Design review of a minibinder against a Leptospira HicA toxin

The target was a Leptospira protein of the HicA family, the toxins of a type II toxin-antitoxin system. The site spanned a stretch of sheet, its adjoining loops and a neighboring helix.

Target sequence: MSSFNTKEMMSSLVRKGFVEQPARDHHFYFFYYKGKKTNIFTKISHGSDYKEYRDRLFSSVKKQLRFKTNEDLKKFSECTFTEEQYIKLLQEEGLIENDENSSLDPSH

Starting binder: DDDDDDIDELLNQFLQAVVDVMFNRDFSLVQRAIKLYEELIRALEEEGDDDAEEWIEDVFKDFLAAVMANQ

Folding the sequences together gives this model.
């Protein structure tokens, strides 16, 4: 059964560099990379009516965050998918730029 | 491949339009967002998906507040 806990997901988003935008009763989270806002966002609500996302809401967040599998989204919400892994996923999909200065020695 | 669920596509299109109006200030998309909202709510009511329907209604309230504040 594919679902995630909303409080865990909101904590995970912030830990991975998402920034909550002010909205009235809603929590939009926008991914920033190297100080730049990307096109990646999700909306997570919480409270007694939204303790867990499953089914349609789970699938919607999966697509918004660019995950291909339910397992990866679940891991993301539980913080077993790291910020570094998420950045790599986005770079491989061409959604954010690669780090060009990470090479230690190109002559290797 | 993508899921072919019409409701998931409507939801994605609705959220894109809402974000474009609320955060990118593209007010040319207000009418589109309203149309998508109406189609989405009708489909969710037909399926009996009360949680998703309430969630979408909450988003639409914030959308309308942003549109009215920008007049």
């Amino acid at each position: 059964m594919s679902s995630f806990n909303t409080k865990e997901m909101m904590s995970s988003l912030v830990r991975k560099g998402f920034v909550e935008q002010p909205a009235r009763d809603h929590h939009f989270y926008f991914f920033y990379y190297k100080g730049k806002k990307t096109n990646i966002f999700t909306k997570i609500s919480h409270g007694s009516d939204y303790k867990e996302y499953r089914d349609r809401l789970f699938s919607s967040v999966k697509k918004q965050l660019r995950f291909k599998t339910n397992e990866d989204l679940k891991k993301f919400s539980e913080c077993t998918f790291t910020e570094e892994q998420y950045i790599k996923l986005l770079q491989e999909e061409g959604l954010i730029e690669n780090d060009e200065n990470s090479s230690l020695d190109p002559s290797h | 491949d993508d899921d072919d669920d019409d409701i998931d596509e409507l939801l994605n299109q609705f959220l894109q339009a809402v974000v474009d109006v609320m955060f990118n200030r593209d007010f040319s998309l207000v009418q589109r967002a309203i149309k998508l909202y109406e189609e989405l709510i009708r489909a969710l009511e037909e399926e009996g998906d009360d949680d998703a329907e309430e969630w979408i209604e909450d988003v639409f309230k914030d959308f309308l507040a942003a549109v009215m504040a920008n007049q």

None of these binders was made or assayed, so every structure and outcome is a computed prediction.

The three-helix starting binder laid its first helix across the target's Phe28, Phe30 and Phe41, and its third along His26, Lys43 and Tyr50. Several acidic and nonpolar side chains surrounded the target's Arg56. Each variant was built on the working design, the best so far, and compared with it.

The first variant put valine in place of Phe63, a third-helix residue with no steady target contact. Recognition of the target was predicted to continue essentially unaltered. Valine made no steady contact either, which probably explains the indifference, and the mutation was not kept.

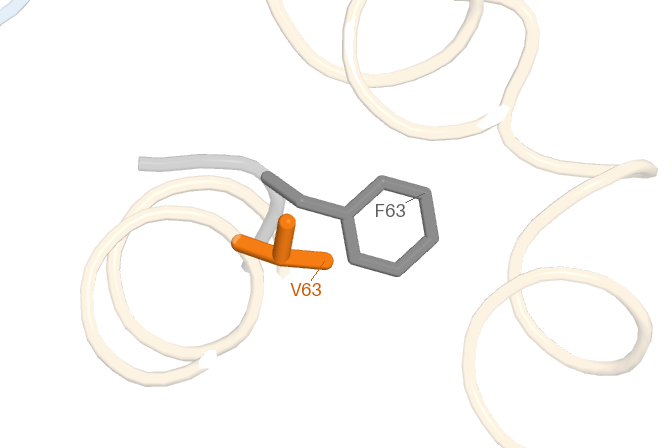
Valine at binder position 63, with no target residue close enough to draw; close-ups show old side chains in gray, new ones in orange and target residues in blue. Here and below, any dashes link polar atoms that lie close in one sampled model; the text counts only contacts that most of the models share.

Next came proline in place of Asp3, which had no steady partner, and arginine in place of Trp55, which lay against the target's Lys43, Tyr50 and Leu57 and hydrogen-bonded to Tyr53. Modelled binding dropped, and both were discarded. No reliable pose emerged. Arginine may have suited the partly nonpolar pocket beside a lysine poorly, though proline could also have disturbed the first helix.

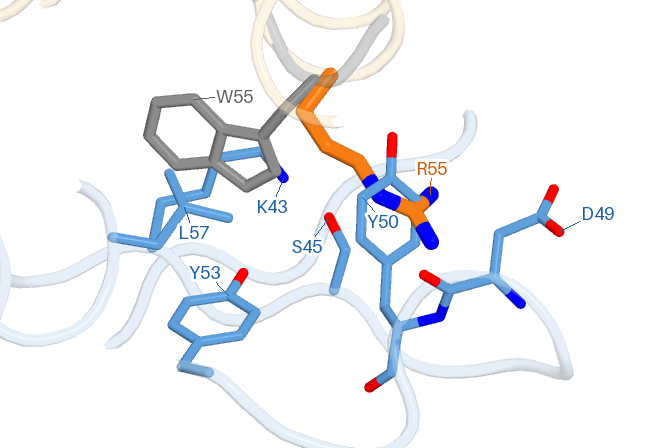
Arginine at binder position 55, overlaid on the earlier pose, with the target's Lys43, Tyr50, Tyr53 and Leu57.

With valine in place of Ile7, which rested on the target's Arg56, the predicted interface became neither stronger nor weaker. Valine still reached Arg56, suggesting the extra carbon was dispensable. The binder's Glu9 gained a salt bridge to Lys63, while contacts with the target's Arg24 and His26 were lost. Isoleucine stayed.

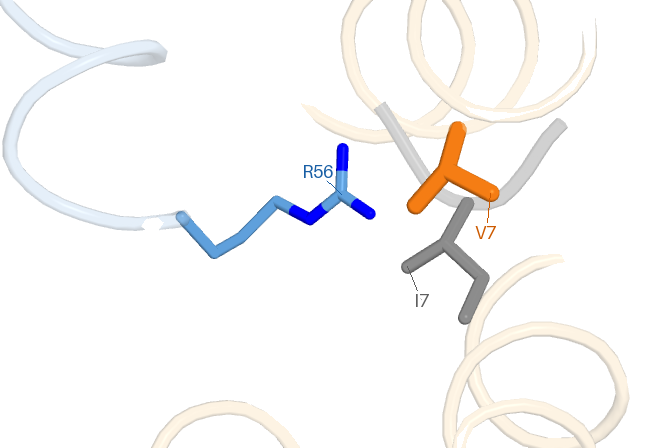
Valine at binder position 7, with the target's Arg56.

Serine in place of Asp3 altered a residue near the binder's tip with no steady target contact. Predicted recognition was about the same. Serine also found no partner, so the charge apparently mattered little here, and the mutation was left behind.

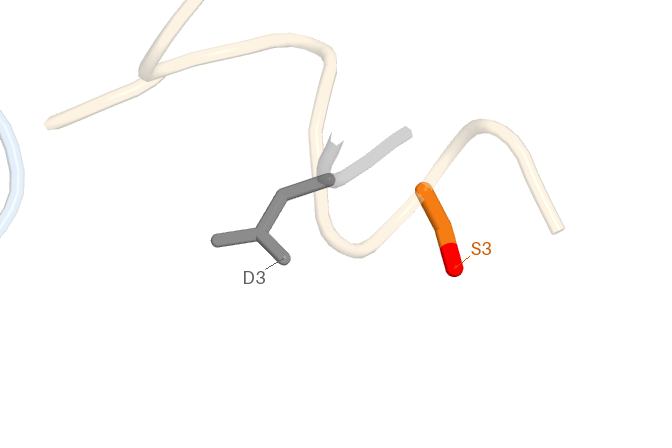
Serine at binder position 3, with no target residue close enough to draw.

Glutamine was tried in place of Ala65, which touched the target's Arg24 from the third helix. Binding held steady in the model. Glutamine made the same contact, while the binder's Asp62 lost its hydrogen bond to His26. The longer side chain seemed to add nothing and was not adopted.

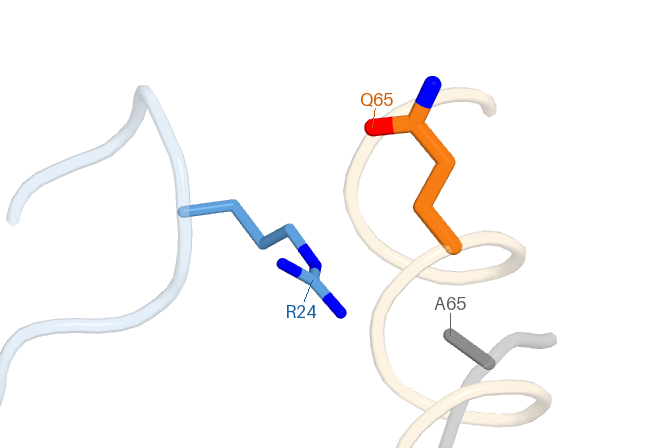
Glutamine at binder position 65, with the target's Arg24.

Glutamine in place of Leu44 changed a second-helix residue that leaned on the target's Arg56. The computed interface was about as strong as before. Glutamine only grazed Arg56, and the binder's Asp49 lost its salt bridge there, but its Ala52 gained contact with Leu57. These changes may have balanced out, and leucine remained.

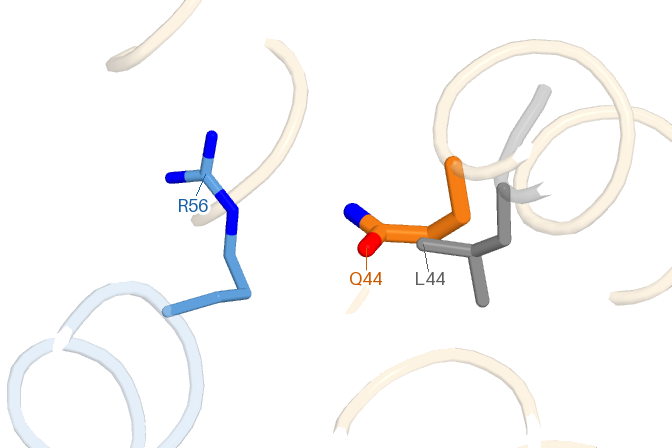
Glutamine at binder position 44, with the target's Arg56.

The next variant put leucine in place of Val59, which touched the target's Lys43, and tryptophan in place of Asp62, which contacted Arg24 and hydrogen-bonded to His26 but sat near the target's like-charged Asp25. Predicted recognition improved, and this became the working design. Leucine reached both His26 and Lys43, while tryptophan covered Ala23, His26 and Phe28. Added nonpolar contact and relief of repulsion were plausible causes, but neither mutation was tested alone.

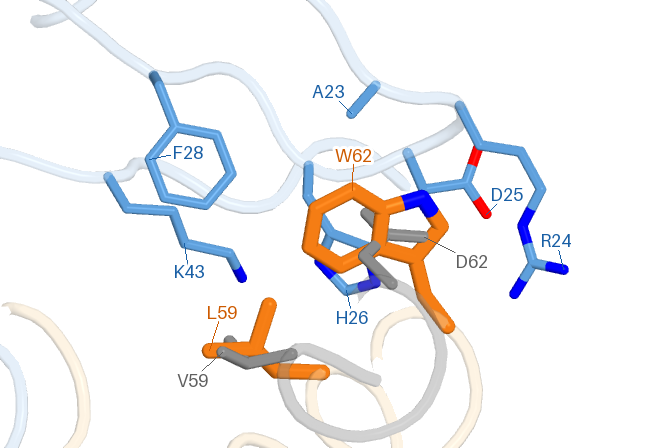
Leucine at binder position 59 and tryptophan at 62, with the target's Ala23, Arg24, Asp25, His26, Phe28 and Lys43.

Three mutations followed together: leucine in place of Ile7, methionine in place of Asp49 and alanine in place of Glu54. Ile7 had touched the target's Arg56, Asp49 had formed a salt bridge with it, and Glu54 had sat near the target's own Asp49. Modelled binding fell, and the set was rejected. Leucine and methionine both contacted Arg56 and alanine brushed Tyr50, but the salt bridges from the binder's Asp49 and Glu47 were gone. Losing both may have outweighed any relief of repulsion.

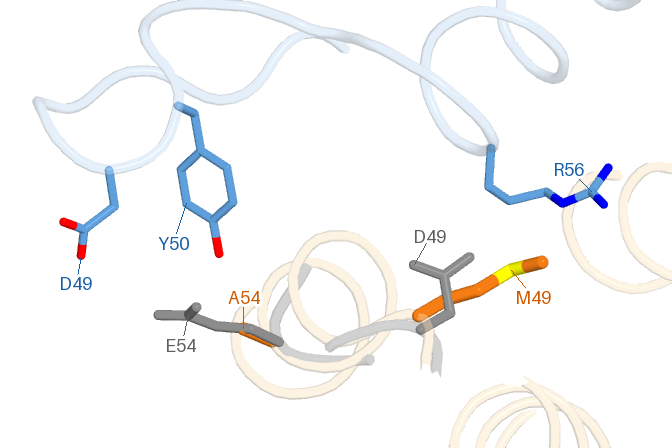
Methionine at binder position 49 and alanine at 54, with the target's Asp49, Tyr50 and Arg56.

Tyrosine in place of Phe23 added a hydroxyl to a first-helix ring that lay on the target's Gln21, Phe28 and Phe30. The predicted interface weakened, so phenylalanine stayed. Tyrosine kept the same partners, leaving the loss unexplained by contacts; partly burying an unpaired hydroxyl was one possible cost.

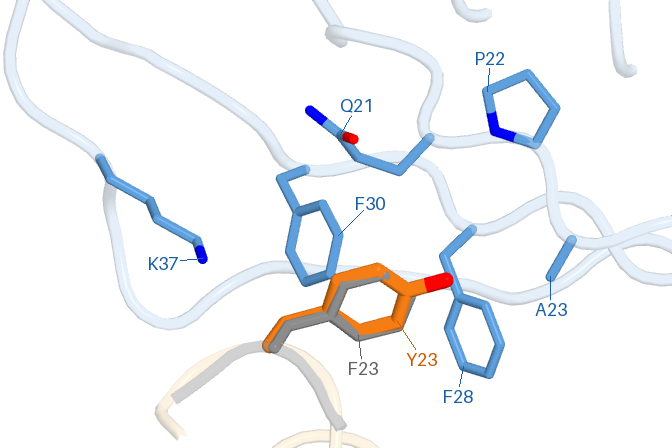
Tyrosine at binder position 23, with the target's Gln21, Phe28 and Phe30.

Another variant carried tryptophan in place of Asp8 and tyrosine in place of Leu15. Asp8 had formed salt bridges with the target's Arg56 and Lys63 and a hydrogen bond with Ser59, and Leu15 had rested on Phe41. Recognition was predicted to deteriorate, and neither was kept. The binder had no dependable placement, perhaps because two bulky rings crowded the first helix's binding face or because the polar network was lost.

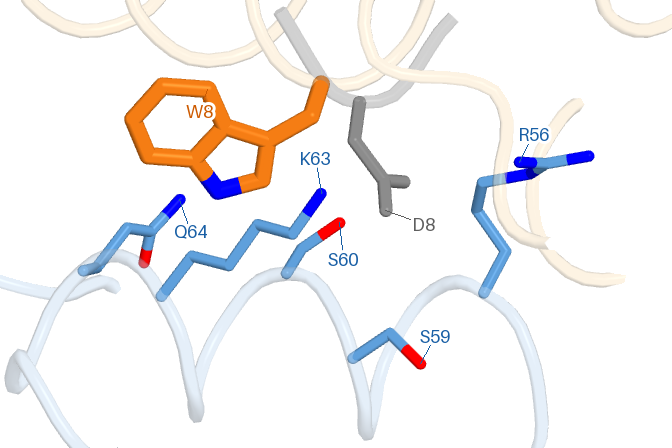
Tryptophan at binder position 8, with the target's Arg56, Ser59, Ser60, Lys63 and Gln64.

Leucine was tried in place of Trp55, which by then contacted the target's Lys43, Tyr50 and Leu57 and hydrogen-bonded to Ser45 and Tyr53. Modelled binding rose, and leucine entered the working design. It nestled among His26, Ser45, Tyr50, Tyr53 and Leu57. Both hydrogen bonds and two salt bridges elsewhere disappeared, suggesting that fit in this pocket counted for more than those polar contacts.

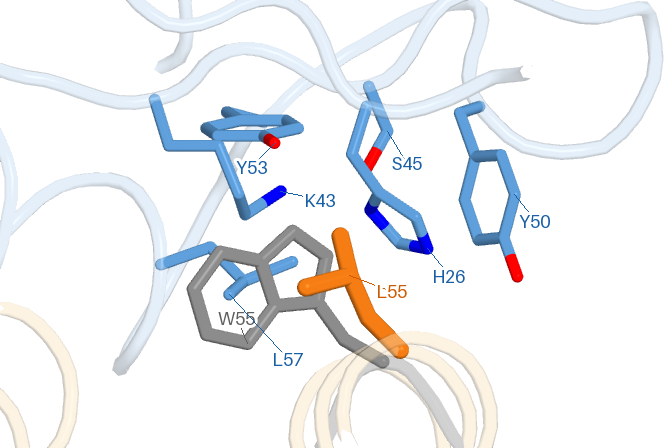
Leucine at binder position 55, with the target's His26, Lys43, Ser45, Tyr50, Tyr53 and Leu57.

Alanine in place of Val19 shortened a side chain seated on the target's Phe28, Phe30 and Phe41. The computed interface became weaker, and the variant was set aside. The binder shifted, leaving alanine just skimming Asn39 and Arg66, and its Asp8 traded a salt bridge with Arg56 for one with Lys63. In this background, valine apparently helped hold the helix on the aromatic patch.

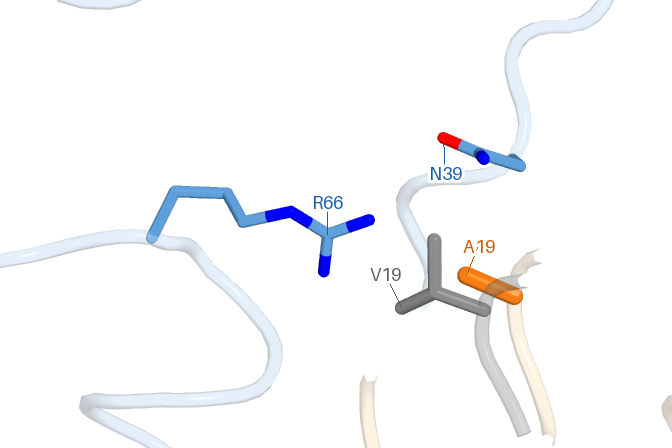
Alanine at binder position 19, with the target's Asn39 and Arg66.

Glutamine in place of Leu15 introduced a polar group where leucine had met the target's Phe41 and Lys43. Predicted recognition worsened, and leucine was retained. The binder adopted a different pose, with glutamine hydrogen-bonding to the backbone of Lys63 and Gln64. The amide probably found the aromatic surface a poor partner.

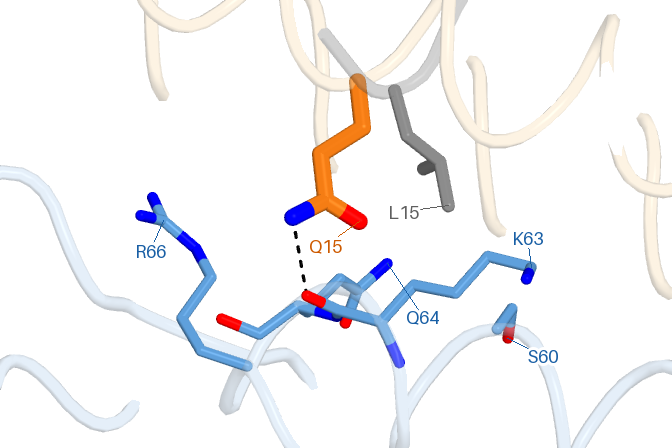
Glutamine at binder position 15, with the target's Ser60, Lys63, Gln64 and Arg66.

Isoleucine was then tried in place of Leu55, in the pocket formed by the target's His26, Ser45, Tyr50, Tyr53 and Leu57. Modelled binding dropped sharply, and the mutation was discarded. The binder docked differently, with isoleucine against Arg56 and Leu57. Since the two residues are isomers, shape was the likely cause: isoleucine branches nearer the backbone and also favors helices less.

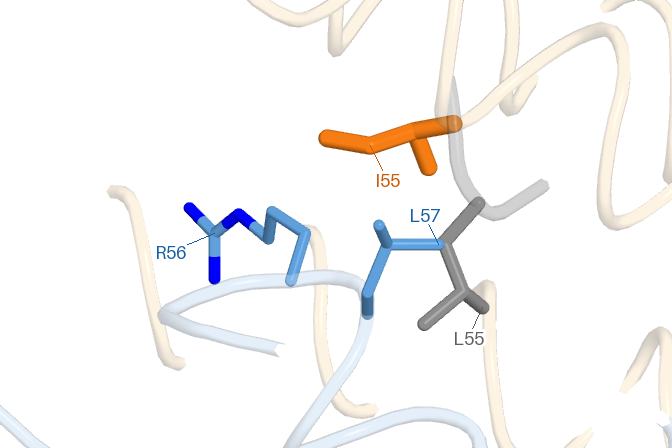
Isoleucine at binder position 55, with the target's Arg56 and Leu57.

Asparagine in place of Asp8 neutralized a residue that formed a salt bridge with the target's Arg56 and a hydrogen bond with Ser59. The predicted interface strengthened, and the mutation was carried forward. Asparagine hydrogen-bonded to both and touched Ser60, while the binder's Asp3 engaged Ser59 and Lys62 and its Asp4 paired with Lys63. An amide can both donate and accept hydrogen bonds, which may have suited this already acidic stretch of binder.

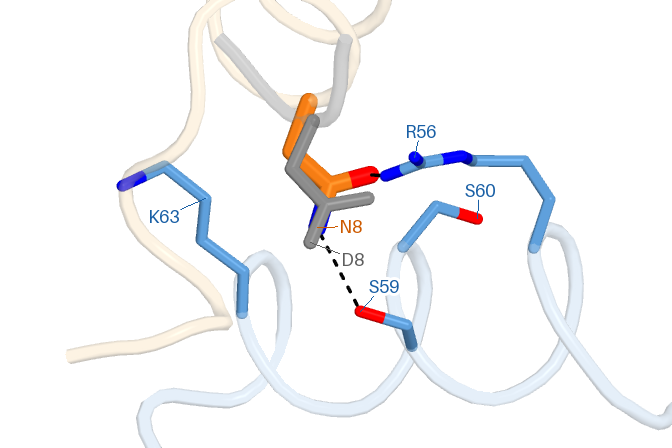
Asparagine at binder position 8, with the target's Arg56, Ser59, Ser60 and Lys63.

A further variant combined arginine in place of Gln16, alanine in place of Val19 and aspartate in place of Trp62. Gln16 had touched the target's Phe41, Val19 all three phenylalanines, and Trp62 Ala23 and Arg24. Recognition was predicted to improve, and all three joined the working design. Arginine kept Phe41 and hydrogen-bonded to the backbone of Asn39, alanine stayed on Phe28 and Phe30, and the restored aspartate formed a salt bridge with Arg24. The new polar contacts may have made alanine tolerable where it had previously been costly, though no single mutation could be credited.

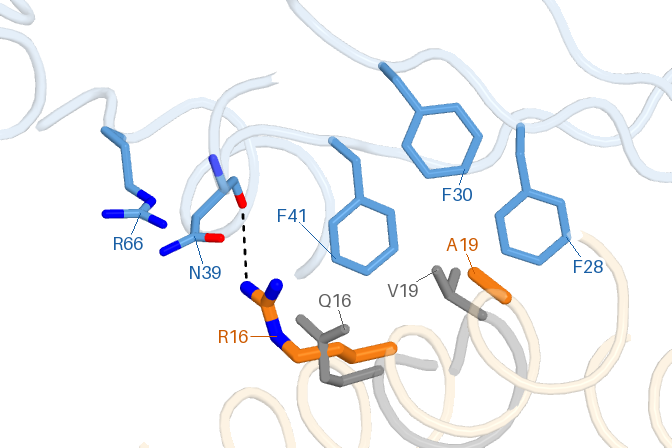
Arginine at binder position 16 and alanine at 19, with the target's Phe28, Phe30, Asn39 and Phe41.

Tyrosine in place of Asp4, methionine in place of Leu15 and phenylalanine in place of Leu44 were tried together. Asp4 had formed a salt bridge with the target's Arg56, Leu15 had contacted Phe28, Phe41 and Lys43, and Leu44 had only grazed Arg56. Modelled binding fell steeply, and none was kept. Tyrosine had no steady partner, methionine missed Phe28, and phenylalanine lay against Arg56. The binder's Asp49 regained its salt bridge to Arg56, which evidently did not compensate, but the cause could not be assigned to one mutation.

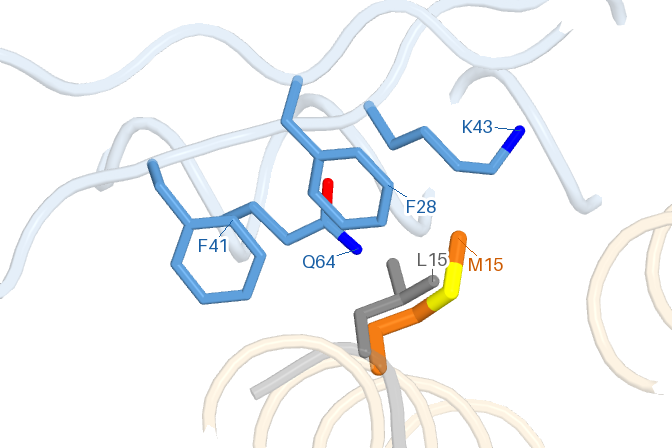
Methionine at binder position 15, with the target's Phe28, Phe41, Lys43 and Gln64.

The best design overall carried Asn8, Arg16, Ala19, Leu55 and Leu59, with position 62 back at aspartate. It was predicted to bind far better than the start, with a confidently modelled interface.

Final binder: DDDDDDINELLNQFLRAVADVMFNRDFSLVQRAIKLYEELIRALEEEGDDDAEELIEDLFKDFLAAVMANQ

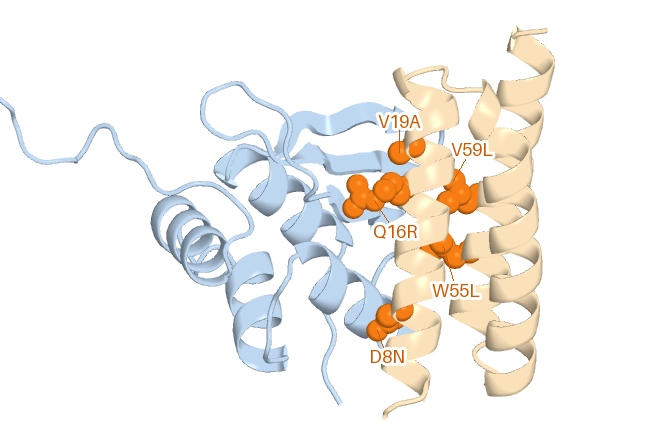
The whole final complex, with the target in pale blue, the binder in pale orange and side chains that differ from the start as orange spheres.

The predictions favored nonpolar cover for the target's Phe28, Phe30 and Phe41, supplied by the binder's Leu15, Phe23 and a small residue at 19. Glutamine at 15 and tyrosine at 23 were best avoided, and alanine at 19 was accepted only alongside Arg16 and Asp62. The pocket by the target's Tyr50 and Leu57 preferred leucine at binder position 55 over tryptophan and especially isoleucine, with Leu59 nearby on His26 and Lys43.

Around these patches, the favored design answered the target's Arg56 with Asp4, Glu47 and a neutral, hydrogen-bonding Asn8, and paired Glu9 with Lys63 and Asp62 with Arg24. Combinations that replaced acids near Arg56 with large hydrophobic residues all fared worse in the models, while the single mutations at binder positions 3, 7, 44, 63 and 65 made little predicted difference.